The target is a Sel1 repeat protein from Eubacterium cellulosolvens, possibly a single domain of it, and the binder is a nanobody.

Target sequence: MQARLNFFDQLKSQGVKVEVPKSEKFDLIDKAARGDVEAAFLLAEGYAKGTRDCEKSPEKARKWAGYAAKRGNEDAQRLLLSLGKGKSHRGR

Starting nanobody: QVQLVETGGGLVQPGGSLRLSCTASGFDFDLYFLTWYRQAPGKQRELVAVISSEGEILNYTDSVRGRFTISRDNTKNMVYLQMNSLKPEDTAVYYCNVQFSDSWGQGTQVTVSS

Predicted starting complex, target first:
Amino acid sequence: MQARLNFFDQLKSQGVKVEVPKSEKFDLIDKAARGDVEAAFLLAEGYAKGTRDCEKSPEKARKWAGYAAKRGNEDAQRLLLSLGKGKSHRGR
Amino acid sequence: QVQLVETGGGLVQPGGSLRLSCTASGFDFDLYFLTWYRQAPGKQRELVAVISSEGEILNYTDSVRGRFTISRDNTKNMVYLQMNSLKPEDTAVYYCNVQFSDSWGQGTQVTVSS
Repeated sequence: MQARLNFFDQLKSQGVKVEVPKSEKFDLIDKAARGDVEAAFLLAEGYAKGTRDCEKSPEKARKWAGYAAKRGNEDAQRLLLSLGKGKSHRGR
Repeated sequence: QVQLVETGGGLVQPGGSLRLSCTASGFDFDLYFLTWYRQAPGKQRELVAVISSEGEILNYTDSVRGRFTISRDNTKNMVYLQMNSLKPEDTAVYYCNVQFSDSWGQGTQVTVSS
């Protein structure tokens, strides 16, 4: 597989029919996997709230927010703080 | 660094079953889509199945639909391929992968022969 991070185009080039309806979640995951930091934040928000076709999952929200925060996204930094577990302030 | 280790291949007669396993490390496993691919001798690697980060099966290639089942266990960082009703044309080296990776494991050989 030679296409860097171009996952869905690669599937289509192999004749694969994608039977799952188009989904904002899946589109954002592909963009984030290709390095789109804003997409990673939007995923984090989606998992936090159960929106954008995401199931509500604080754990996945923290992982994607952490990904985006480490790459400078300030909204993700704020979201990460709001998602904190009881230990979110340990290293203040 | 992504690491992918495929196991469970072997020699089986037509109509038989095998269960492939893949252990993955070097990334946050539960965030991404996972795939199985296969490569027969002299052929290009082809997609077999895709599973979403939530465990939703997104597709199977037509030649395996109804016979193969992809699944994942996010607590063990494992992806599986249950292969039933195996046919000689399923003979290939099977690879798992994650949607963003250009790196491949060694694969696991499946040989379906009478």

The site is largely helical. It offers greasy side chains such as target F7, F8, F26, I29 and W64, along with charged ones such as K25, D30, R34, K60 and K63. Residues are numbered sequentially along each chain, without an antibody numbering scheme.

All structures and binding effects here are model predictions, and experiments might show something different. Each variant mutates the nanobody and is compared with the working design, the best one so far.

## Variant 1

Can you tell me whether the F33Y, S52Y variant binds less or more avidly than the starting design?

Prediction: less avidly.

Binder F33, in CDR1, nestles among target F7, F8, F26 and I29, while binder S52, in CDR2, rests against F26. The variant cannot be placed with confidence. A hydroxyl in that greasy cluster could be costly, as could a large ring replacing serine.

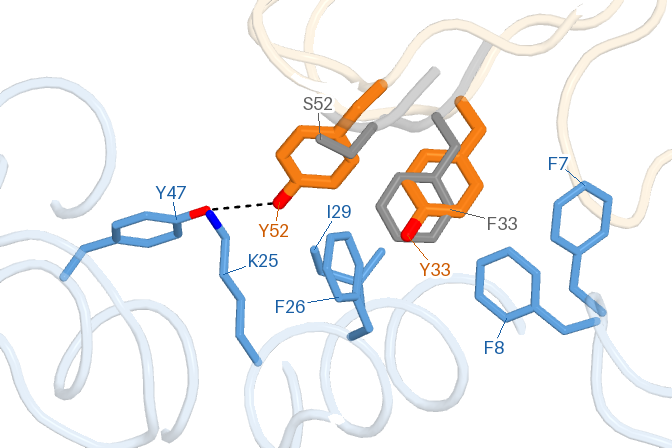
F33Y and S52Y near target F7, F8, F26 and I29, with old side chains gray, new ones orange and target residues blue. In every panel, a dashed line is a polar contact in that particular model; the text counts only contacts that most of the models share.

## Variant 2

Is the effect of D28E with D30N on affinity positive, negative or null?

Prediction: negative.

Both lie in CDR1. Binder D28 has no lasting contact, whereas binder D30 forms a salt bridge with target K63 and sits near the like charge of E59. Asparagine removes both attraction and repulsion, but with no reliable model of the complex, the cause stays open.

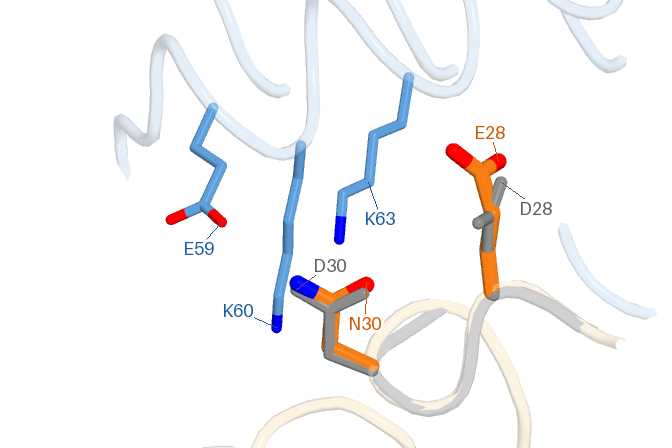
D30N and D28E, laid onto the earlier design's pose, near target E59, K60 and K63.

## Variant 3

Suppose we are deciding whether to order D28Y with Q99N. Does it bind better or worse than the working design?

Prediction: worse; binding drops.

Binder Q99, in CDR3, lies against target F7 and A33. The shorter asparagine may not reach them, and the tyrosine adds bulk where nothing steadily touched. How this variant docks is uncertain.

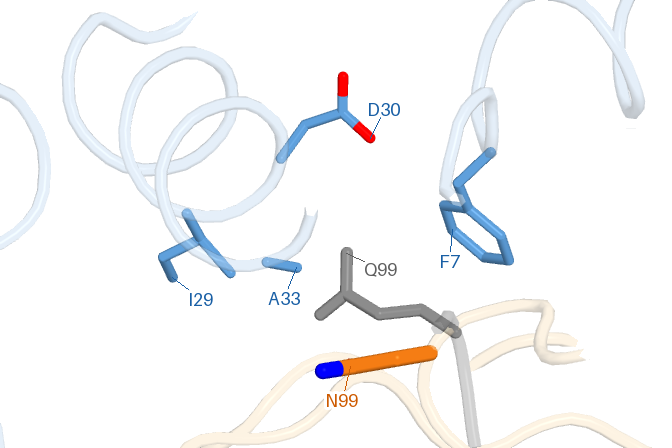
Q99N, laid onto the earlier design's pose, near target F7, I29, D30 and A33.

## Variant 4

Would you say the D28L, N59D variant binds less or more avidly?

Prediction: less avidly.

Binder N59, in CDR2, hydrogen-bonds to the backbone of target K17. Aspartate has a similar shape but cannot donate a hydrogen bond, which might matter. No dependable placement emerges, and the leucine in CDR1 could also be responsible.

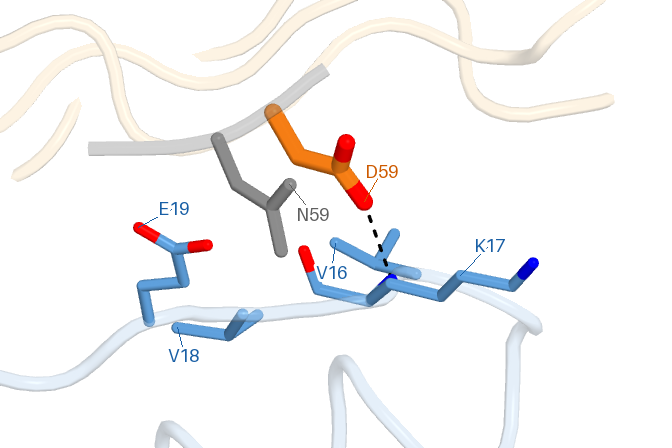
N59D beside target V16, K17, V18 and E19.

## Variant 5

What effect do D30Q and N59W have on affinity: positive, negative or null?

Prediction: negative.

Glutamine gives up the charge that pairs with target K63, and tryptophan puts a bulky ring where a small amide meets the K17 backbone. The binding geometry is unresolved, so neither can be singled out.

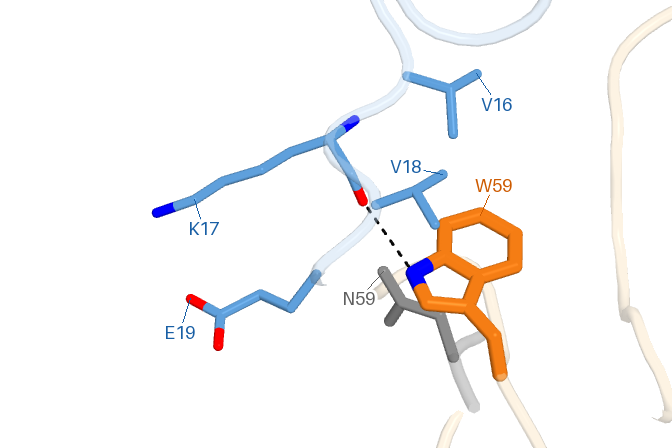
N59W beside target V16, K17, V18 and E19.

## Variant 6

If we order T35I with N59D, should we expect better or worse binding?

Prediction: worse.

Binder T35, in CDR1, touches target F7. Isoleucine seems a natural neighbor for that ring, yet the variant finds no trustworthy fit. Every replacement of binder N59 so far accompanies a loss, though always alongside another mutation.

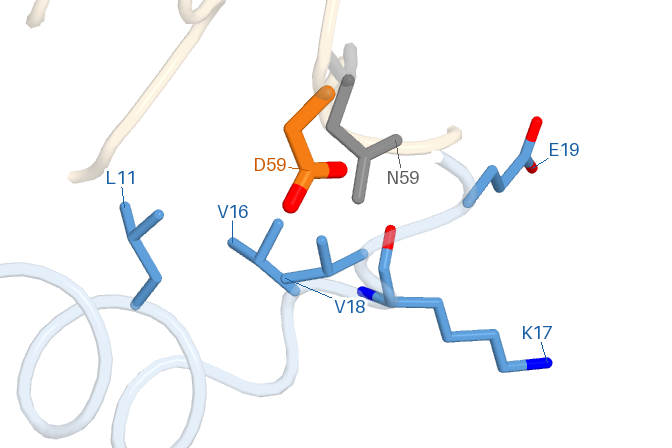
N59D, laid onto the earlier design's pose, near target L11, V16, K17 and E19.

## Variant 7

Tell me, does the D30E, Q99K variant bind less or more avidly?

Prediction: less avidly.

Glutamate keeps the negative charge facing target K63 but lengthens its reach. Lysine brings a positive charge beside the nonpolar target F7 and A33. Keeping the acid evidently does not protect this pair, and the complex is too uncertain to say more.

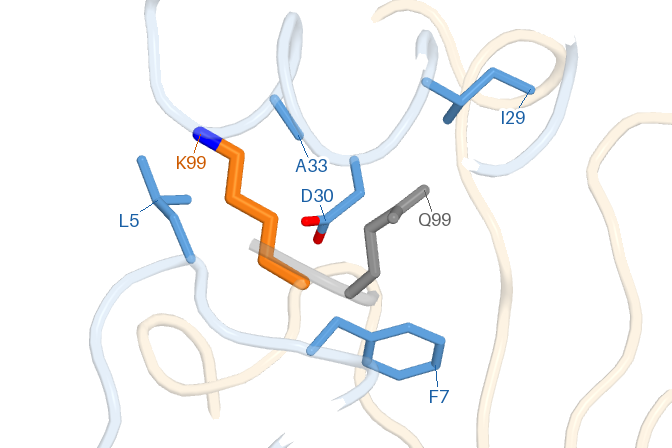
Q99K, laid onto the earlier design's pose, near target F7, I29, D30 and A33.

## Variant 8

Is the effect of L31F with Q99G positive, negative or null?

Prediction: negative.

Binder L31, in CDR1, leans on target K63 and W64, plausible partners for an aromatic ring. Glycine, however, strips away the side chain that meets target F7 and A33 and may loosen CDR3. No convincing arrangement is found, and the starting sequence remains the working design.

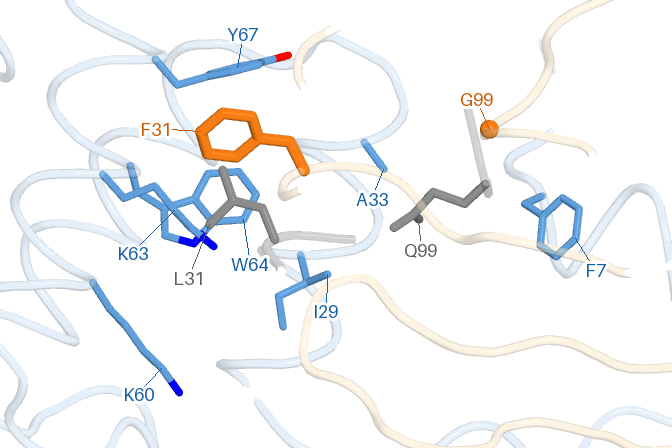
L31F and Q99G with target F7, A33, K63, W64 and Y67.

## Variant 9

We might order L31F with F100Y. Does it bind better or worse?

Prediction: far better; binding improves greatly.

Binder F31 keeps target K63 and W64 and adds Y67. In CDR3, binder F100 touched only target A33. Y100 also lies against N6, F7, Q10, D30 and R34, and hydrogen-bonds to D30, R34 and the F7 backbone. A ring with a hydroxyl plausibly suits this partly polar patch.

The whole nanobody shifts. Its D30 trades the salt bridge with target K63 for a backbone hydrogen bond and leaves E59 behind, while its E54 gains a salt bridge with K63 and a hydrogen bond to W64. Since L31F also appears in a losing variant, the tyrosine is a tempting explanation, but neither mutation is tested alone. Both are carried forward.

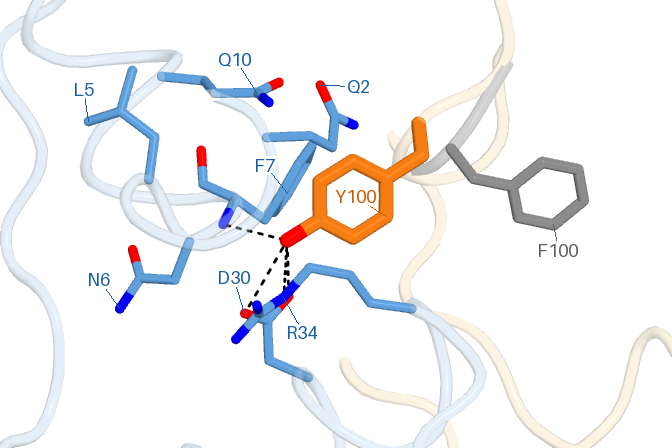
F100Y, with the old binder laid onto the new pose, near target N6, F7, Q10, D30 and R34.

## Variant 10

Does the D30G, V50I variant bind less or more avidly than the new working design?

Prediction: more avidly.

Binder position 30 now holds target K63 through its backbone, and glycine preserves that bond. In CDR2, binder V50 only grazes target F7 and F8, whereas the larger isoleucine settles against F8. Better filling may help, as may shedding an idle charge. Both mutations stay.

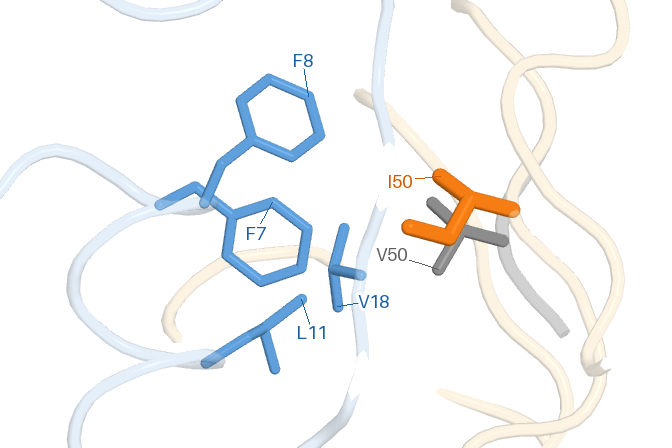
V50I near target F7, F8, L11 and V18.

## Variant 11

Is the effect of Y32H with L58Y positive, negative or null?

Prediction: strongly negative.

In CDR1, binder H32 touches target A33 just as Y32 does. In CDR2, binder L58 sits against target F8 and F26, while Y58 keeps F8 but exchanges F26 for P21. Binder Q99 also loses target A33, and binder E54 gains Y47. The rigid ring may fit the leucine's space poorly, though histidine could share the blame.

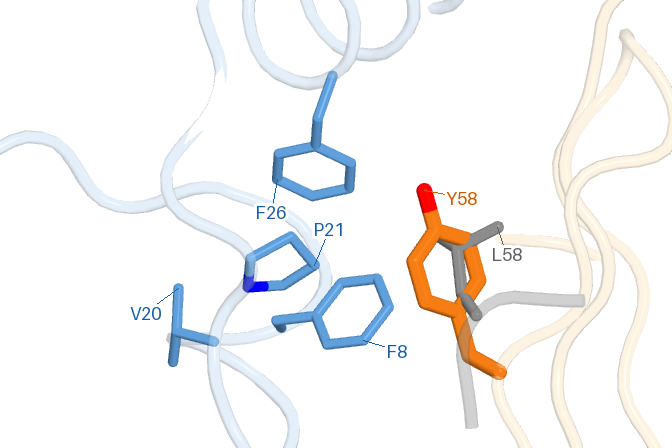
L58Y among target F8, V20, P21 and F26.

## Variant 12

Consider ordering F31T with Y100Q. Is binding better or worse?

Prediction: far worse; binding drops sharply.

Both rings disappear: the one against target K63, W64 and Y67, and the one bonded to target F7, D30 and R34. Threonine is small, and glutamine offers hydrogen bonds without a broad flat face. The variant has no credible docked position, consistent with at least one ring being an anchor.

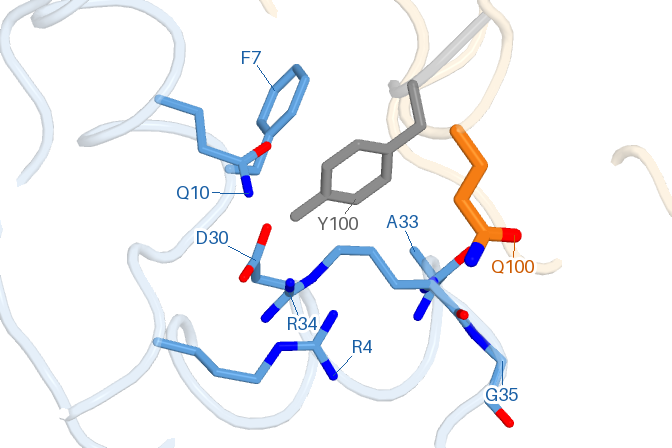
Y100Q near target F7, Q10, D30 and R34.

## Variant 13

May I ask whether the L34M, S53P variant binds less or more avidly?

Prediction: more avidly.

Binder position 34, in CDR1, makes no steady contact with either side chain. In CDR2, binder S53 merely brushes target I29, K63 and W64, while proline sits firmly on I29 and W64. Its nonpolar ring suits them and may stiffen the loop, although an indirect effect of methionine remains possible. Binder I50 loses target F8, yet the pair wins and joins the working design.

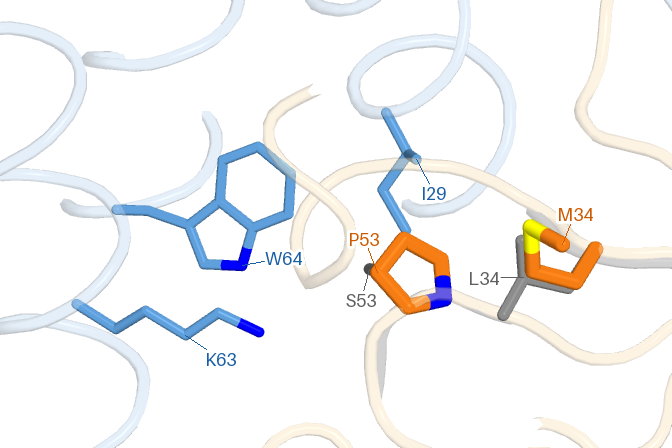
S53P and L34M, shown with target I29, K63 and W64.

## Variant 14

What do L58Y and Y100K do to affinity: is the effect positive, negative or null?

Prediction: strongly negative.

Binder L58 now contacts target F8, V20 and F26, and Y58 holds none of them. Binder K100 forfeits the tyrosine's network and puts a positive charge near target R34, while binder Q99 loses a hydrogen bond to target D30. New contacts from binder F33 and I50 apparently cannot compensate.

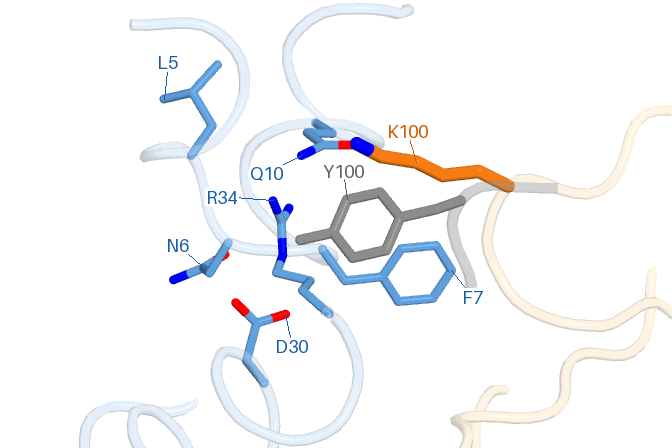
Y100K near target N6, F7, Q10, D30 and R34.

## Variant 15

Is S52G with E54N worth ordering: does it bind better or worse?

Prediction: worse.

Both lie in CDR2. Glycine gives up serine's faint touch on target F26. Binder N54 stays against target K60 and hydrogen-bonds to Y47 and K63, but loses the glutamate's salt bridge with K63 and its bond to W64. Although binder I50 regains target F8, a neutral amide may serve these lysines less well, or glycine may slacken the loop.

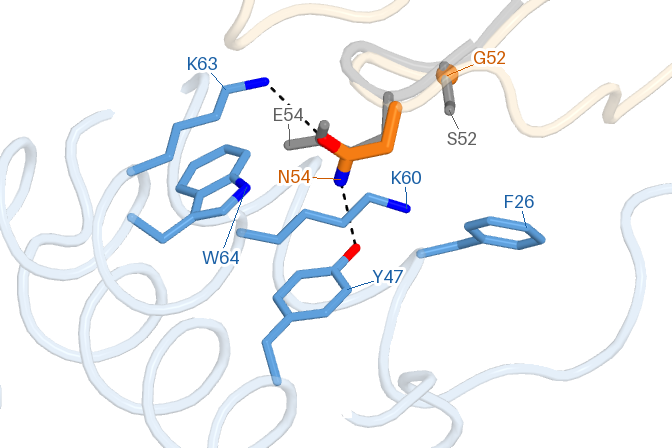
E54N and S52G with target F26, Y47, K60, K63 and W64.

## Variant 16

Would you expect the Q99E, Y100L variant to bind less or more avidly?

Prediction: far less avidly.

Binder E99 still touches target F7 and A33, but the hydrogen bond to target D30 becomes a meeting of like charges. Binder L100 reaches only A33 and has no polar group to bond with. Both changes plausibly hurt, despite added contacts from binder L47 and I50.

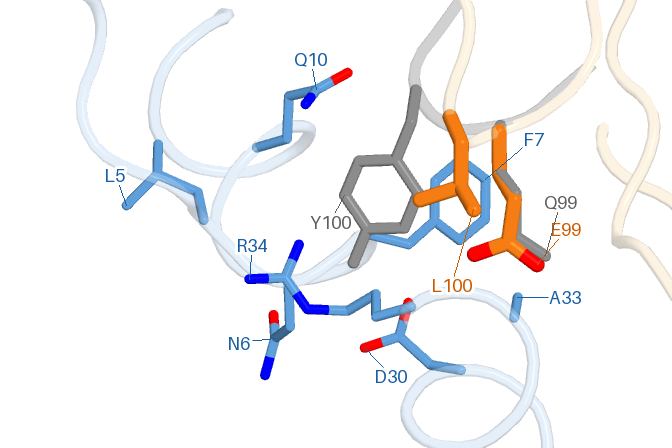
Y100L and Q99E near target F7, Q10, D30, A33 and R34.

## Variant 17

Is the effect of G30E with L58M positive, negative or null?

Prediction: strongly negative.

Binder E30 keeps the backbone bond to target K63 and adds packing there, but no salt bridge. Binder M58 loses target F8, V20 and F26, and binder E56 slips off F26. Methionine is greasy too, so leucine's branched shape may be what matters, though the glutamate is not cleared.

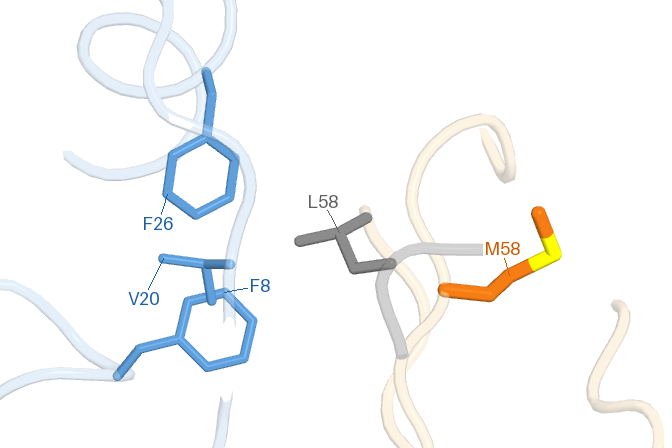
L58M near target F8, V20 and F26.

## What this target asks of a binder

The best design is variant 13, carrying D30G, L31F, L34M, V50I, S53P and F100Y. It is predicted to bind far better than the start, with a confidently modelled interface.

Final nanobody: QVQLVETGGGLVQPGGSLRLSCTASGFDFGFYFMTWYRQAPGKQRELVAIISPEGEILNYTDSVRGRFTISRDNTKNMVYLQMNSLKPEDTAVYYCNVQYSDSWGQGTQVTVSS

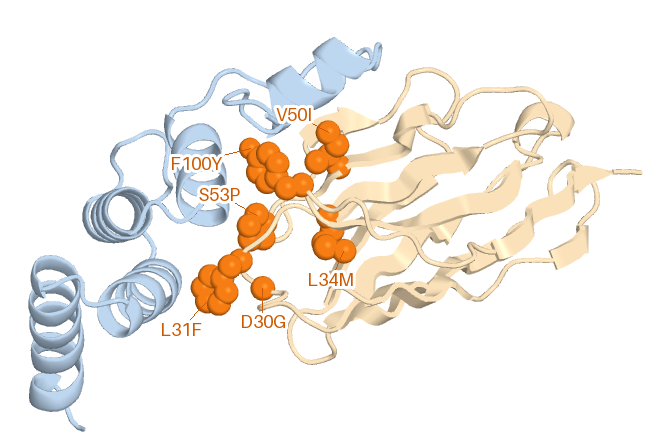
The whole final complex, with the target pale blue, the binder pale orange and side chains that differ from the start as orange spheres.

The predictions favor aromatic residues at both ends of the site: binder F31 against target K63, W64 and Y67, and binder Y100 bonding to target D30, R34 and the F7 backbone. Between them they favor well-fitted nonpolar side chains, with binder F33 and L58 on the patch around target F8 and F26, and binder P53 on I29 and W64. Binder E54 and E56 supply acids for target K63 and K25, and the neutral binder Q99 pairs with target D30. Glycine suffices at binder position 30, whose backbone makes the bond.

They disfavor replacing binder Y100, putting tyrosine or methionine at binder 58, and bringing like charges up to target D30 or R34. Because every variant changes two residues, these preferences remain inferences about individual positions.